# A nanobody against a Paenibacillus acetyltransferase

## The starting design

The starting design is a nanobody (VHH) that lays its CDR1 and CDR3 loops across the strands of an acetyltransferase from Paenibacillus. All structures and outcomes here are model predictions, and experiments might show something different.

Target sequence: MRFVIEEDRGAFIFEDEKSRKRIGLIMYSIVNRDGIFPWKTIFHELERSLFQEDGRFVEIFQLWVAPEYRRSGIATKLKLKLEELAKTNDVNLIYTHTEEKNKHVIELNEKLGYRIVRRGPIWDEIVRVSLIKQLQ

Starting nanobody: QVQLQESGGGLVQAGGSLRLSCAASGSGIFLYAMGWYRQAPGKEREFVAGIYGDGATKYADSVKGRFTISRDNDTVYLQMNSLKPEDTAVYYCAAHLREYLLGGLLADYWGQGTQVTVSS

Predicted structure:
């Protein structure tokens, strides 16, 4: 297993050492809630008081685990690694969203300390759940 | 940085087939969701087909059943069958770092485009 951080994209990747196949991936960006977003977001719908003084937070914008490795704890390991990175960068909030139908994903996030802060469409008609985790 | 180059366009009779290729180069290209878009003269650029990092695919309704997107390491393909004059456009390959942006016009990288002309 290895982790790759690229300066302009931010990713943690689980790879099988022998085959070099990617078995899990989390991608993130450190964004500013006070910024202007050229894409449709709901960050300005969330109360400003949820965000630290400088407005920075971590957005998870991709998380997947290969089907044969699901329920093996890889998603949890990737999220915990991202929490360590957030703390190292003095960022205390992590944001993620998922489709409302993904009840297993929602339950996993809640077990990891995420809480739901919004439910609704974001950029299309699909209802999504937005979750945040405040880091200690 | 990522660089995208389309190829495989040309002139074809209605009912015919073409295969477009998008050669991608650059660090970390495997992290991107990839899309094909098209733009006819006087029209807005529109989504055609996309492929996510996990291999899942997405298609515009107008091309479902006729077009197939696929991915082989650094190359993305668009197989276009049963072509119609309405498919005439410049076709663009695009890379989206944030995969949830696939299908919209905000992409991190765009190719130069390849012309597809379908004659009646």
């Amino acid at each position: 297993m290895r982790f790759v951080i690229e300066e302009d994209r931010g990713a943690f990747i689980f790879e099988d050492e022998k085959s070099r196949k990617r078995i899990g991936l989390i991608m993130y960006s450190i964004v500013n809630r006070d910024g202007i977003f050229p894409w449709k977001t709901i960050f300005h719908e969330l109360e400003r008081s949820l965000f630290q003084e400088d407005g920075r937070f971590v957005e998870i914008f991709q998380l997947w685990v290969a089907p044969e490795y699901r329920r093996s704890g890889i998603a949890t390991k990737l999220k915990l690694k991202l929490e360590e990175l957030a703390k190292t960068n003095d960022v205390n909030l992590i944001y993620t969203h998922t489709e409302e139908k993904n009840k297993h994903v929602i339950e996993l996030n809640e077990k990891l300390g995420y809480r739901i802060v919004r439910r609704g469409p974001i950029w299309d008609e699909i209802v999504r759940v937005s979750l945040i985790k405040q880091l200690q | 940085q990522v660089q995208l180059q389309e190829s495989g366009g040309g002139l074809v009779q209605a009912g015919g087939s073409l295969r477009l290729s998008c050669a991608a180069s650059g660090s970390g290209i495997f992290l991107y969701a990839m899309g094909w878009y098209r733009q006819a003269p006087g029209k807005e650029r529109e989504f055609v087909a996309g492929i996510y990092g996990d291999g899942a695919t997405k298609y515009a309704d107008s091309v479902k059943g006729r077009f197939t997107i696929s991915r082989d390491n650094d190359t993305v393909y668009l197989q276009m069958n049963s072509l119609k004059p309405e498919d005439t456009a410049v076709y663009y390959c695009a890379a989206h770092l944030r995969e949830y942006l696939l299908g919209g016009l905000l992409a991190d990288y765009w190719g130069q485009g390849t012309q597809v002309t379908v004659s009646s």

Numbering runs sequentially along each chain, without an antibody scheme.

In CDR1, binder F30 and L31 cover target A11, I13, R22, L25 and M27. In CDR3, binder L97 lies against target R9, M27 and F61, while binder R98 and Y100 meet target W39, E59 and F61. Binder E99 reaches target Q62, and binder L101 and L106 lean on the target's W39 loop.

Every substitution is in the binder. Each variant is built on, and compared with, the current lead, initially the starting design.

## Around target W39, R22 and V4

Would ordering L101V give a better binder than the current lead?

Result: No, a far worse one is predicted. This CDR3 leucine rests on target W39, and with valine the model cannot place the nanobody reliably. The shorter, β-branched side chain may fit the indole ring less well or disturb the loop.

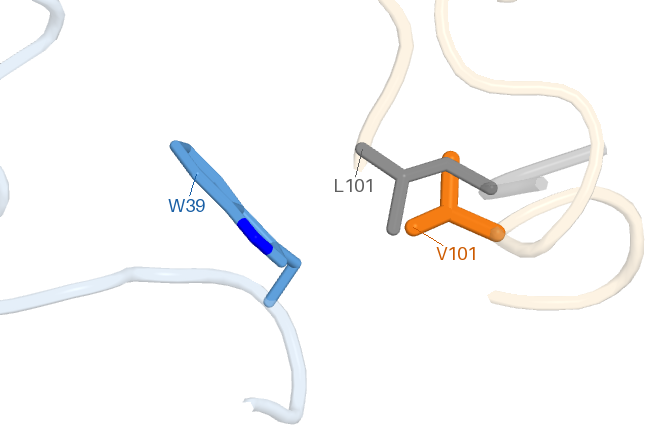
L101V beside target W39, with the old side chain gray, the new one orange and target residues blue. Throughout, dashed lines are the polar contacts of just the one model drawn; a bond that most other predictions lack is treated as absent in the text.

Would F30E tighten or loosen the grip on the target?

Result: Neither, by the prediction. The CDR1 phenylalanine lies on target I13 and R22, whereas glutamate only grazes R22. Other contacts fade too, including the hydrogen bond from binder Y100 to target W39. These losses do not explain the even outcome, and F30 stays.

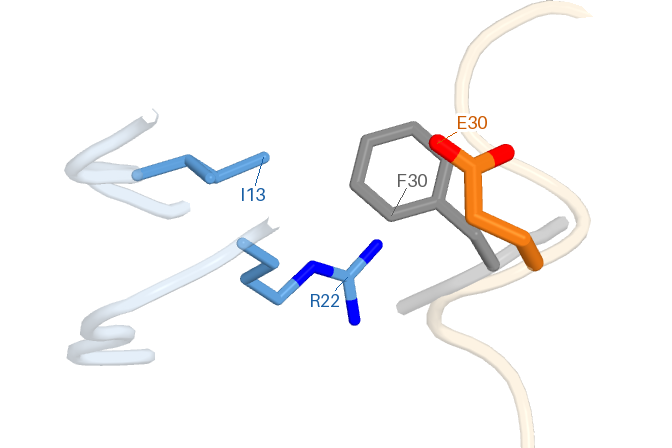
F30E with target I13 and R22.

Is G28L a gain, a loss or a wash?

Result: A predicted wash. Glycine at this CDR1 position makes no lasting contact, while leucine reaches target V4 and E6. There is evidently room for a side chain, but the extra contact brings no clear benefit and is not kept.

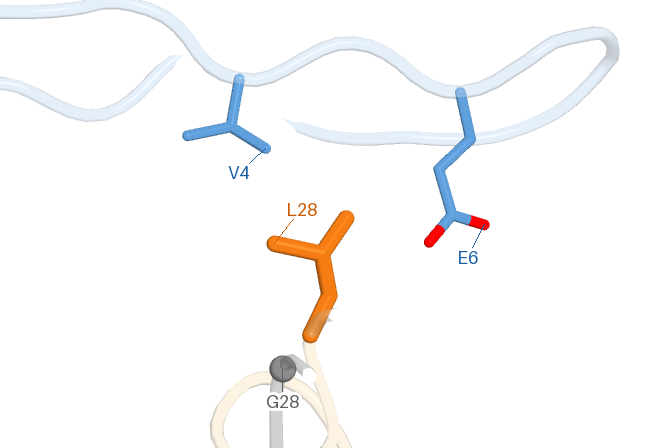
G28L with target V4 and E6.

## CDR3 and the target's aromatic patch

How does Y100P change binding to the target?

Result: It sharply erodes predicted binding. The tyrosine nestles among target W39, E59, F61, H97 and W123, hydrogen-bonding to W39 and E59. With proline, no dependable binding mode emerges. Proline lacks both the aromatic ring and the hydroxyl, and it also constrains the backbone.

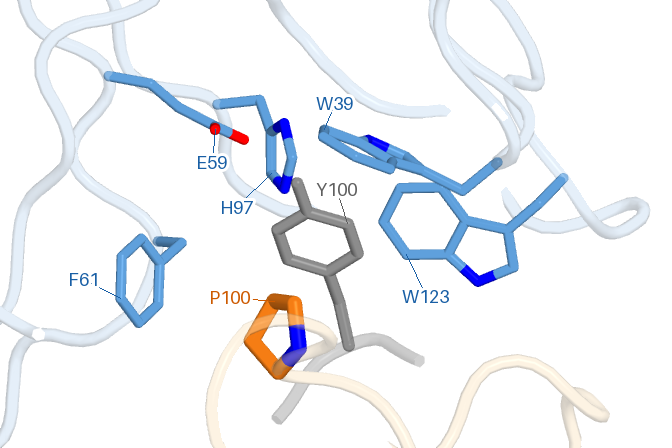
Y100P laid onto the earlier design's pose, with target W39, E59, F61, H97 and W123.

With Y32W and Y100R, does the binder become less sticky?

Result: Yes, far less sticky in the model, which leaves its position uncertain. Binder Y32 in CDR1 only brushes target R9, so losing the well-connected Y100 is the likelier cause, though this pair cannot separate the two effects.

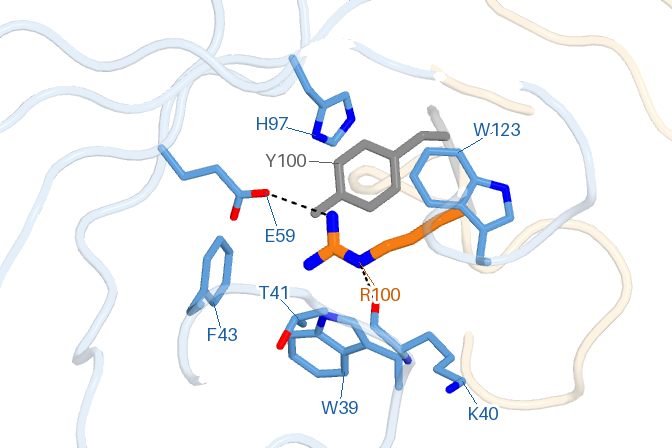
Y100R with target residues including W39, E59, H97 and W123.

Would ordering R98G give a better binder?

Result: No, the prediction is far worse. The arginine forms a salt bridge with target E59, hydrogen-bonds to S29 and lies along W39 and F61. Glycine offers none of this, and the model finds no convincing complex. Added loop flexibility may compound the loss.

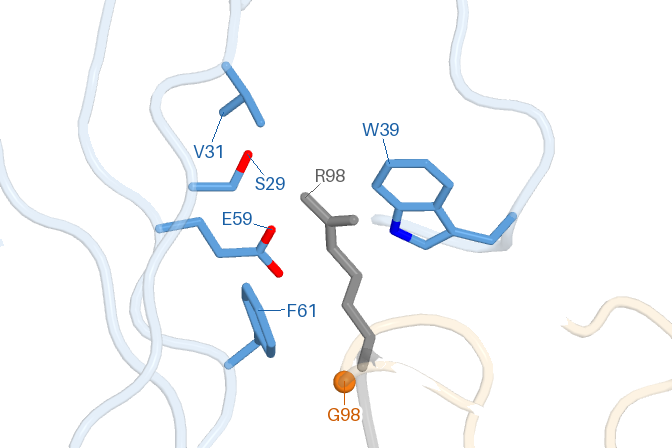
R98G laid onto the earlier design's pose, with target S29, V31, W39, E59 and F61.

## CDR1 and CDR3 across the strands

Would F30I tighten or loosen the grip?

Result: It is predicted to loosen it. The phenylalanine's fit against target I13 and R22 gives way to an uncertain pose. Since glutamate is tolerated here, lost hydrophobicity is a poor explanation. Isoleucine's branch next to the backbone may suit CDR1 badly.

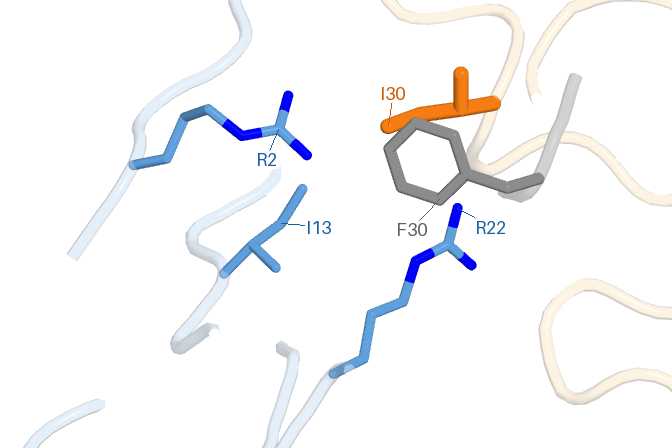
F30I with target R2, I13 and R22.

Is the combination G28V, D54N, Y100G and L106F a gain, a loss or a wash?

Result: A predicted loss, with no trustworthy pose. Beforehand, binder G28 has no steady partner, D54 in CDR2 skims target W64, and L106 rests on target P38 and W39. Removing the Y100 side chain is an obvious suspect, but any of these substitutions could contribute.

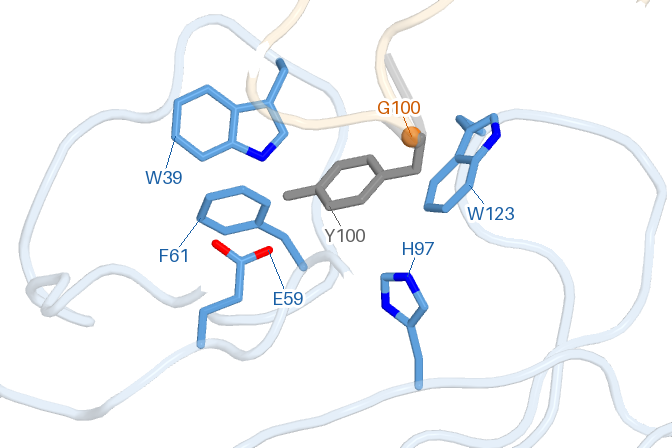
Y100G laid onto the earlier design's pose, with target W39, E59, F61, H97 and W123.

How do E99D and G103P change binding?

Result: They erode it in the model, and the placement becomes unreliable. Binder E99 hydrogen-bonds to target Q62, which the shorter aspartate may struggle to reach. Binder G103 has no regular target contact, but proline could restrict the shape of CDR3. Either might be responsible.

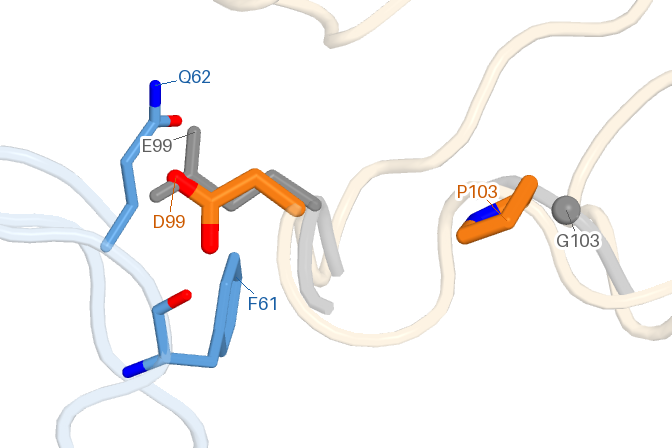
E99D and G103P with target F61 and Q62.

With L31F, does the binder become less sticky?

Result: Yes, it is expected to be less sticky. Leucine fits against the nonpolar target residues A11, L25 and M27, while the phenylalanine variant has no well-defined pose. A larger, rigid ring may crowd this spot.

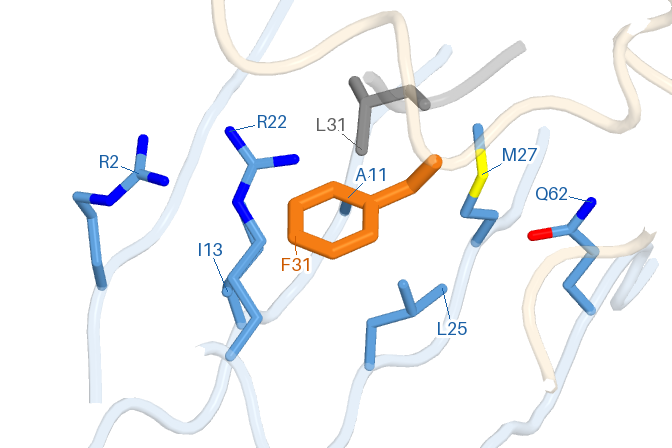
L31F with target residues including A11, I13, L25 and M27.

Would ordering G28W, Y32W, L97F and Y100R together give a better binder?

Result: Yes, a better binder is predicted, and it becomes the current lead. The pose shifts. Binder W28 now lies over target R9, G10 and A11, W32 presses on target R9, and F97 keeps leucine's partners, target R9, M27 and F61. Binder L31 trades target A11 for I13. Binder R100 lies against target W39 and W123 and hydrogen-bonds to the K40 backbone, but loses tyrosine's link to E59.

Y32W and Y100R fare very poorly as a pair, so G28W, L97F or both appear to compensate. Broad aromatic faces plausibly suit the flat part of target R9 and the surface exposed by the small G10 and A11.

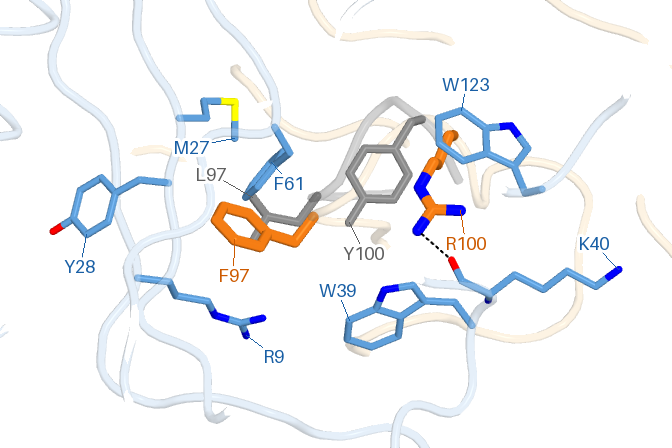
Y100R and L97F with target residues including R9, M27, W39, K40, F61 and W123.

Would W28L with R100Y tighten or loosen the grip?

Result: Neither, according to the model, so the lead is unchanged. Binder Y100 recovers its hydrogen bonds to target W39 and E59 and its place in the aromatic patch. Binder L28 touches target V4 but gives up tryptophan's coverage of R9, G10 and A11. A gain and a loss may be cancelling.

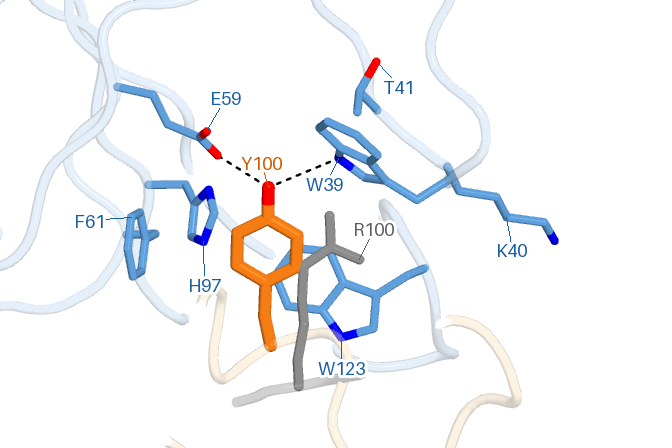
R100Y with target residues including W39, E59, F61, H97 and W123.

Is R100Y alone a gain, a loss or a wash?

Result: A large predicted gain, making this the current lead. Tyrosine gives up arginine's bond to the target K40 backbone, but again hydrogen-bonds to target W39 and E59 and adds packing against F61 and H97. A ring with a polar tip seems well matched to this site. The previous variant differs only in carrying L28, so the comparison also favors W28 over leucine.

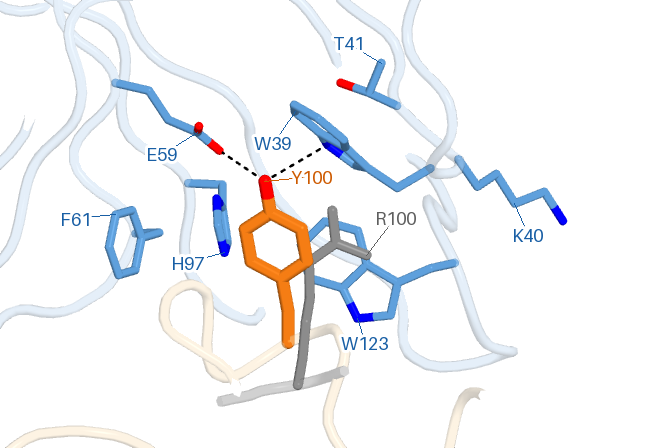
R100Y with target residues including W39, K40, E59, F61 and W123.

## CDR2 and target W64

How do W32Y and G53W change binding?

Result: They boost predicted binding, and both enter the current lead. In CDR2, G53 hardly meets target Q62, whereas W53 spreads across target R22, L25 and W64. Binder Y32 retains only a faint contact with target R9. Binder F30 gains target I13 and binder L31 gains A11 and M27, while binder W28 leaves E6, G10 and A11. The new tryptophan surface is a plausible source of the gain, though neither substitution is tested alone.

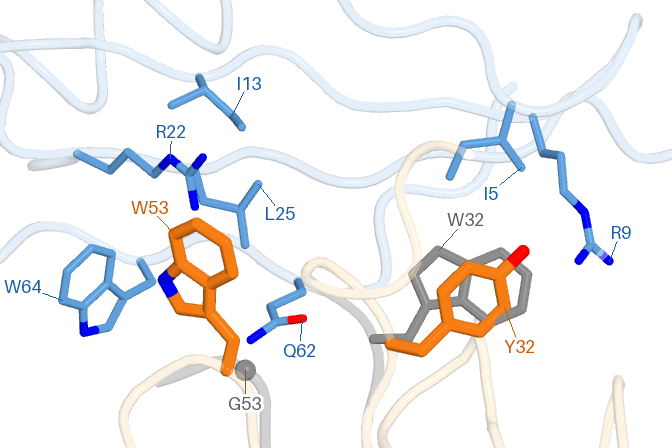
G53W and W32Y with target residues including R9, R22, L25 and W64.

With D54L, R98Y, Y100L and L101V, does the binder become less sticky?

Result: Yes, much less so in the prediction. Binder L54 and V101 keep their predecessors' contacts with target W64 and W39, respectively. Binder Y98 still meets target S29, W39 and F61 but cannot form the salt bridge, and L100 retains only target W123. Binder W53 also loses target R22, and a new hydrogen bond from binder Y32 to target E6 does not make up the difference. Losing both links to target E59 probably matters, although the effects are entangled.

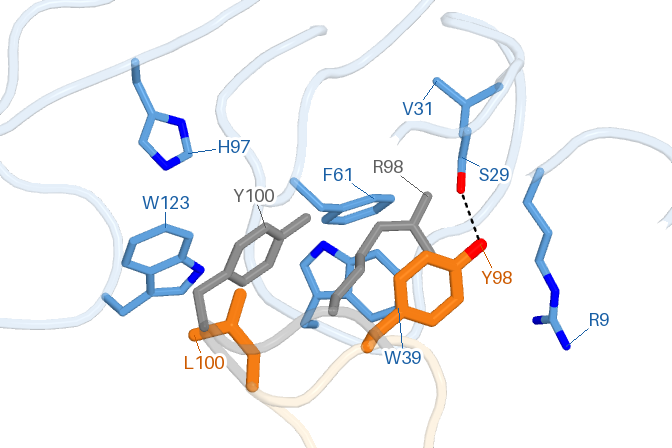
R98Y and Y100L with target residues including S29, W39, F61 and W123.

## Around target E59

Would ordering R98N give a better binder?

Result: No, a far worse one is expected, and R98 stays. The short, neutral asparagine touches only target F61, losing the salt bridge to E59 and the contacts with S29 and W39. Binder Y100 also loses its hydrogen bonds to target W39 and E59, which suggests that arginine helps hold the tyrosine in place.

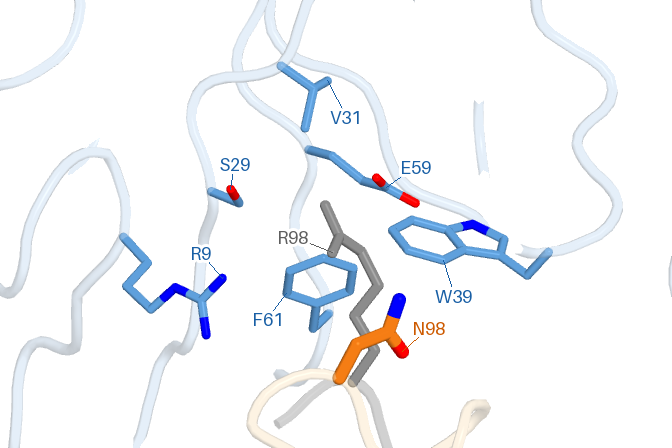
R98N with target residues including S29, W39, E59 and F61.

## The complete interface

The best design carries G28W, G53W and L97F, with Y32 and Y100 back as they began. Its predicted binding is far better than the starting design's, and the model is confident of the interface.

Final nanobody: QVQLQESGGGLVQAGGSLRLSCAASGSWIFLYAMGWYRQAPGKEREFVAGIYWDGATKYADSVKGRFTISRDNDTVYLQMNSLKPEDTAVYYCAAHFREYLLGGLLADYWGQGTQVTVSS

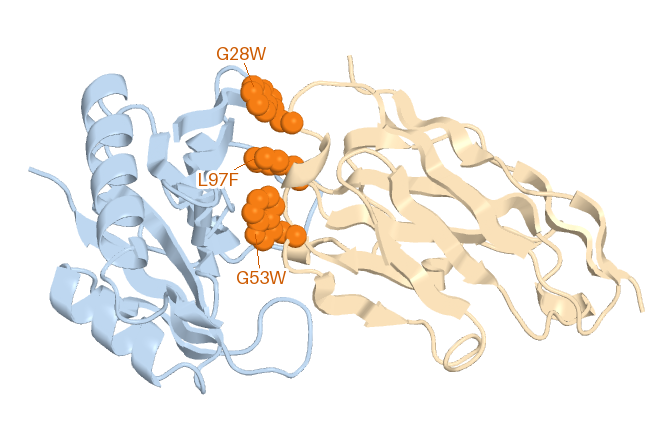
The whole final complex, with the target pale blue, the binder pale orange and the side chains that differ from the start as orange spheres.

The predictions favor a CDR3 anchored around target W39, E59 and F61. Binder position 98 wants arginine's reach and positive charge, and position 100 wants tyrosine's ring and hydroxyl. Leucines at binder 101 and 106 cover the target's W39 loop, while binder E99 rests on target Q62 and binder D108 forms a salt bridge with target R9.

Around that anchor, the favored design places aromatics on the target's strands: binder F97 on R9, G10, M27 and F61, binder W53 on R22, L25 and W64, and binder W28 on V4. Of these, only W28 has support from an isolated comparison. Binder position 31 prefers leucine to phenylalanine, and position 30 accepts phenylalanine or glutamate.

The predictions argue against shortening or neutralizing R98, replacing Y100, introducing isoleucine at 30 or valine at 101, and assuming that every added contact improves binding.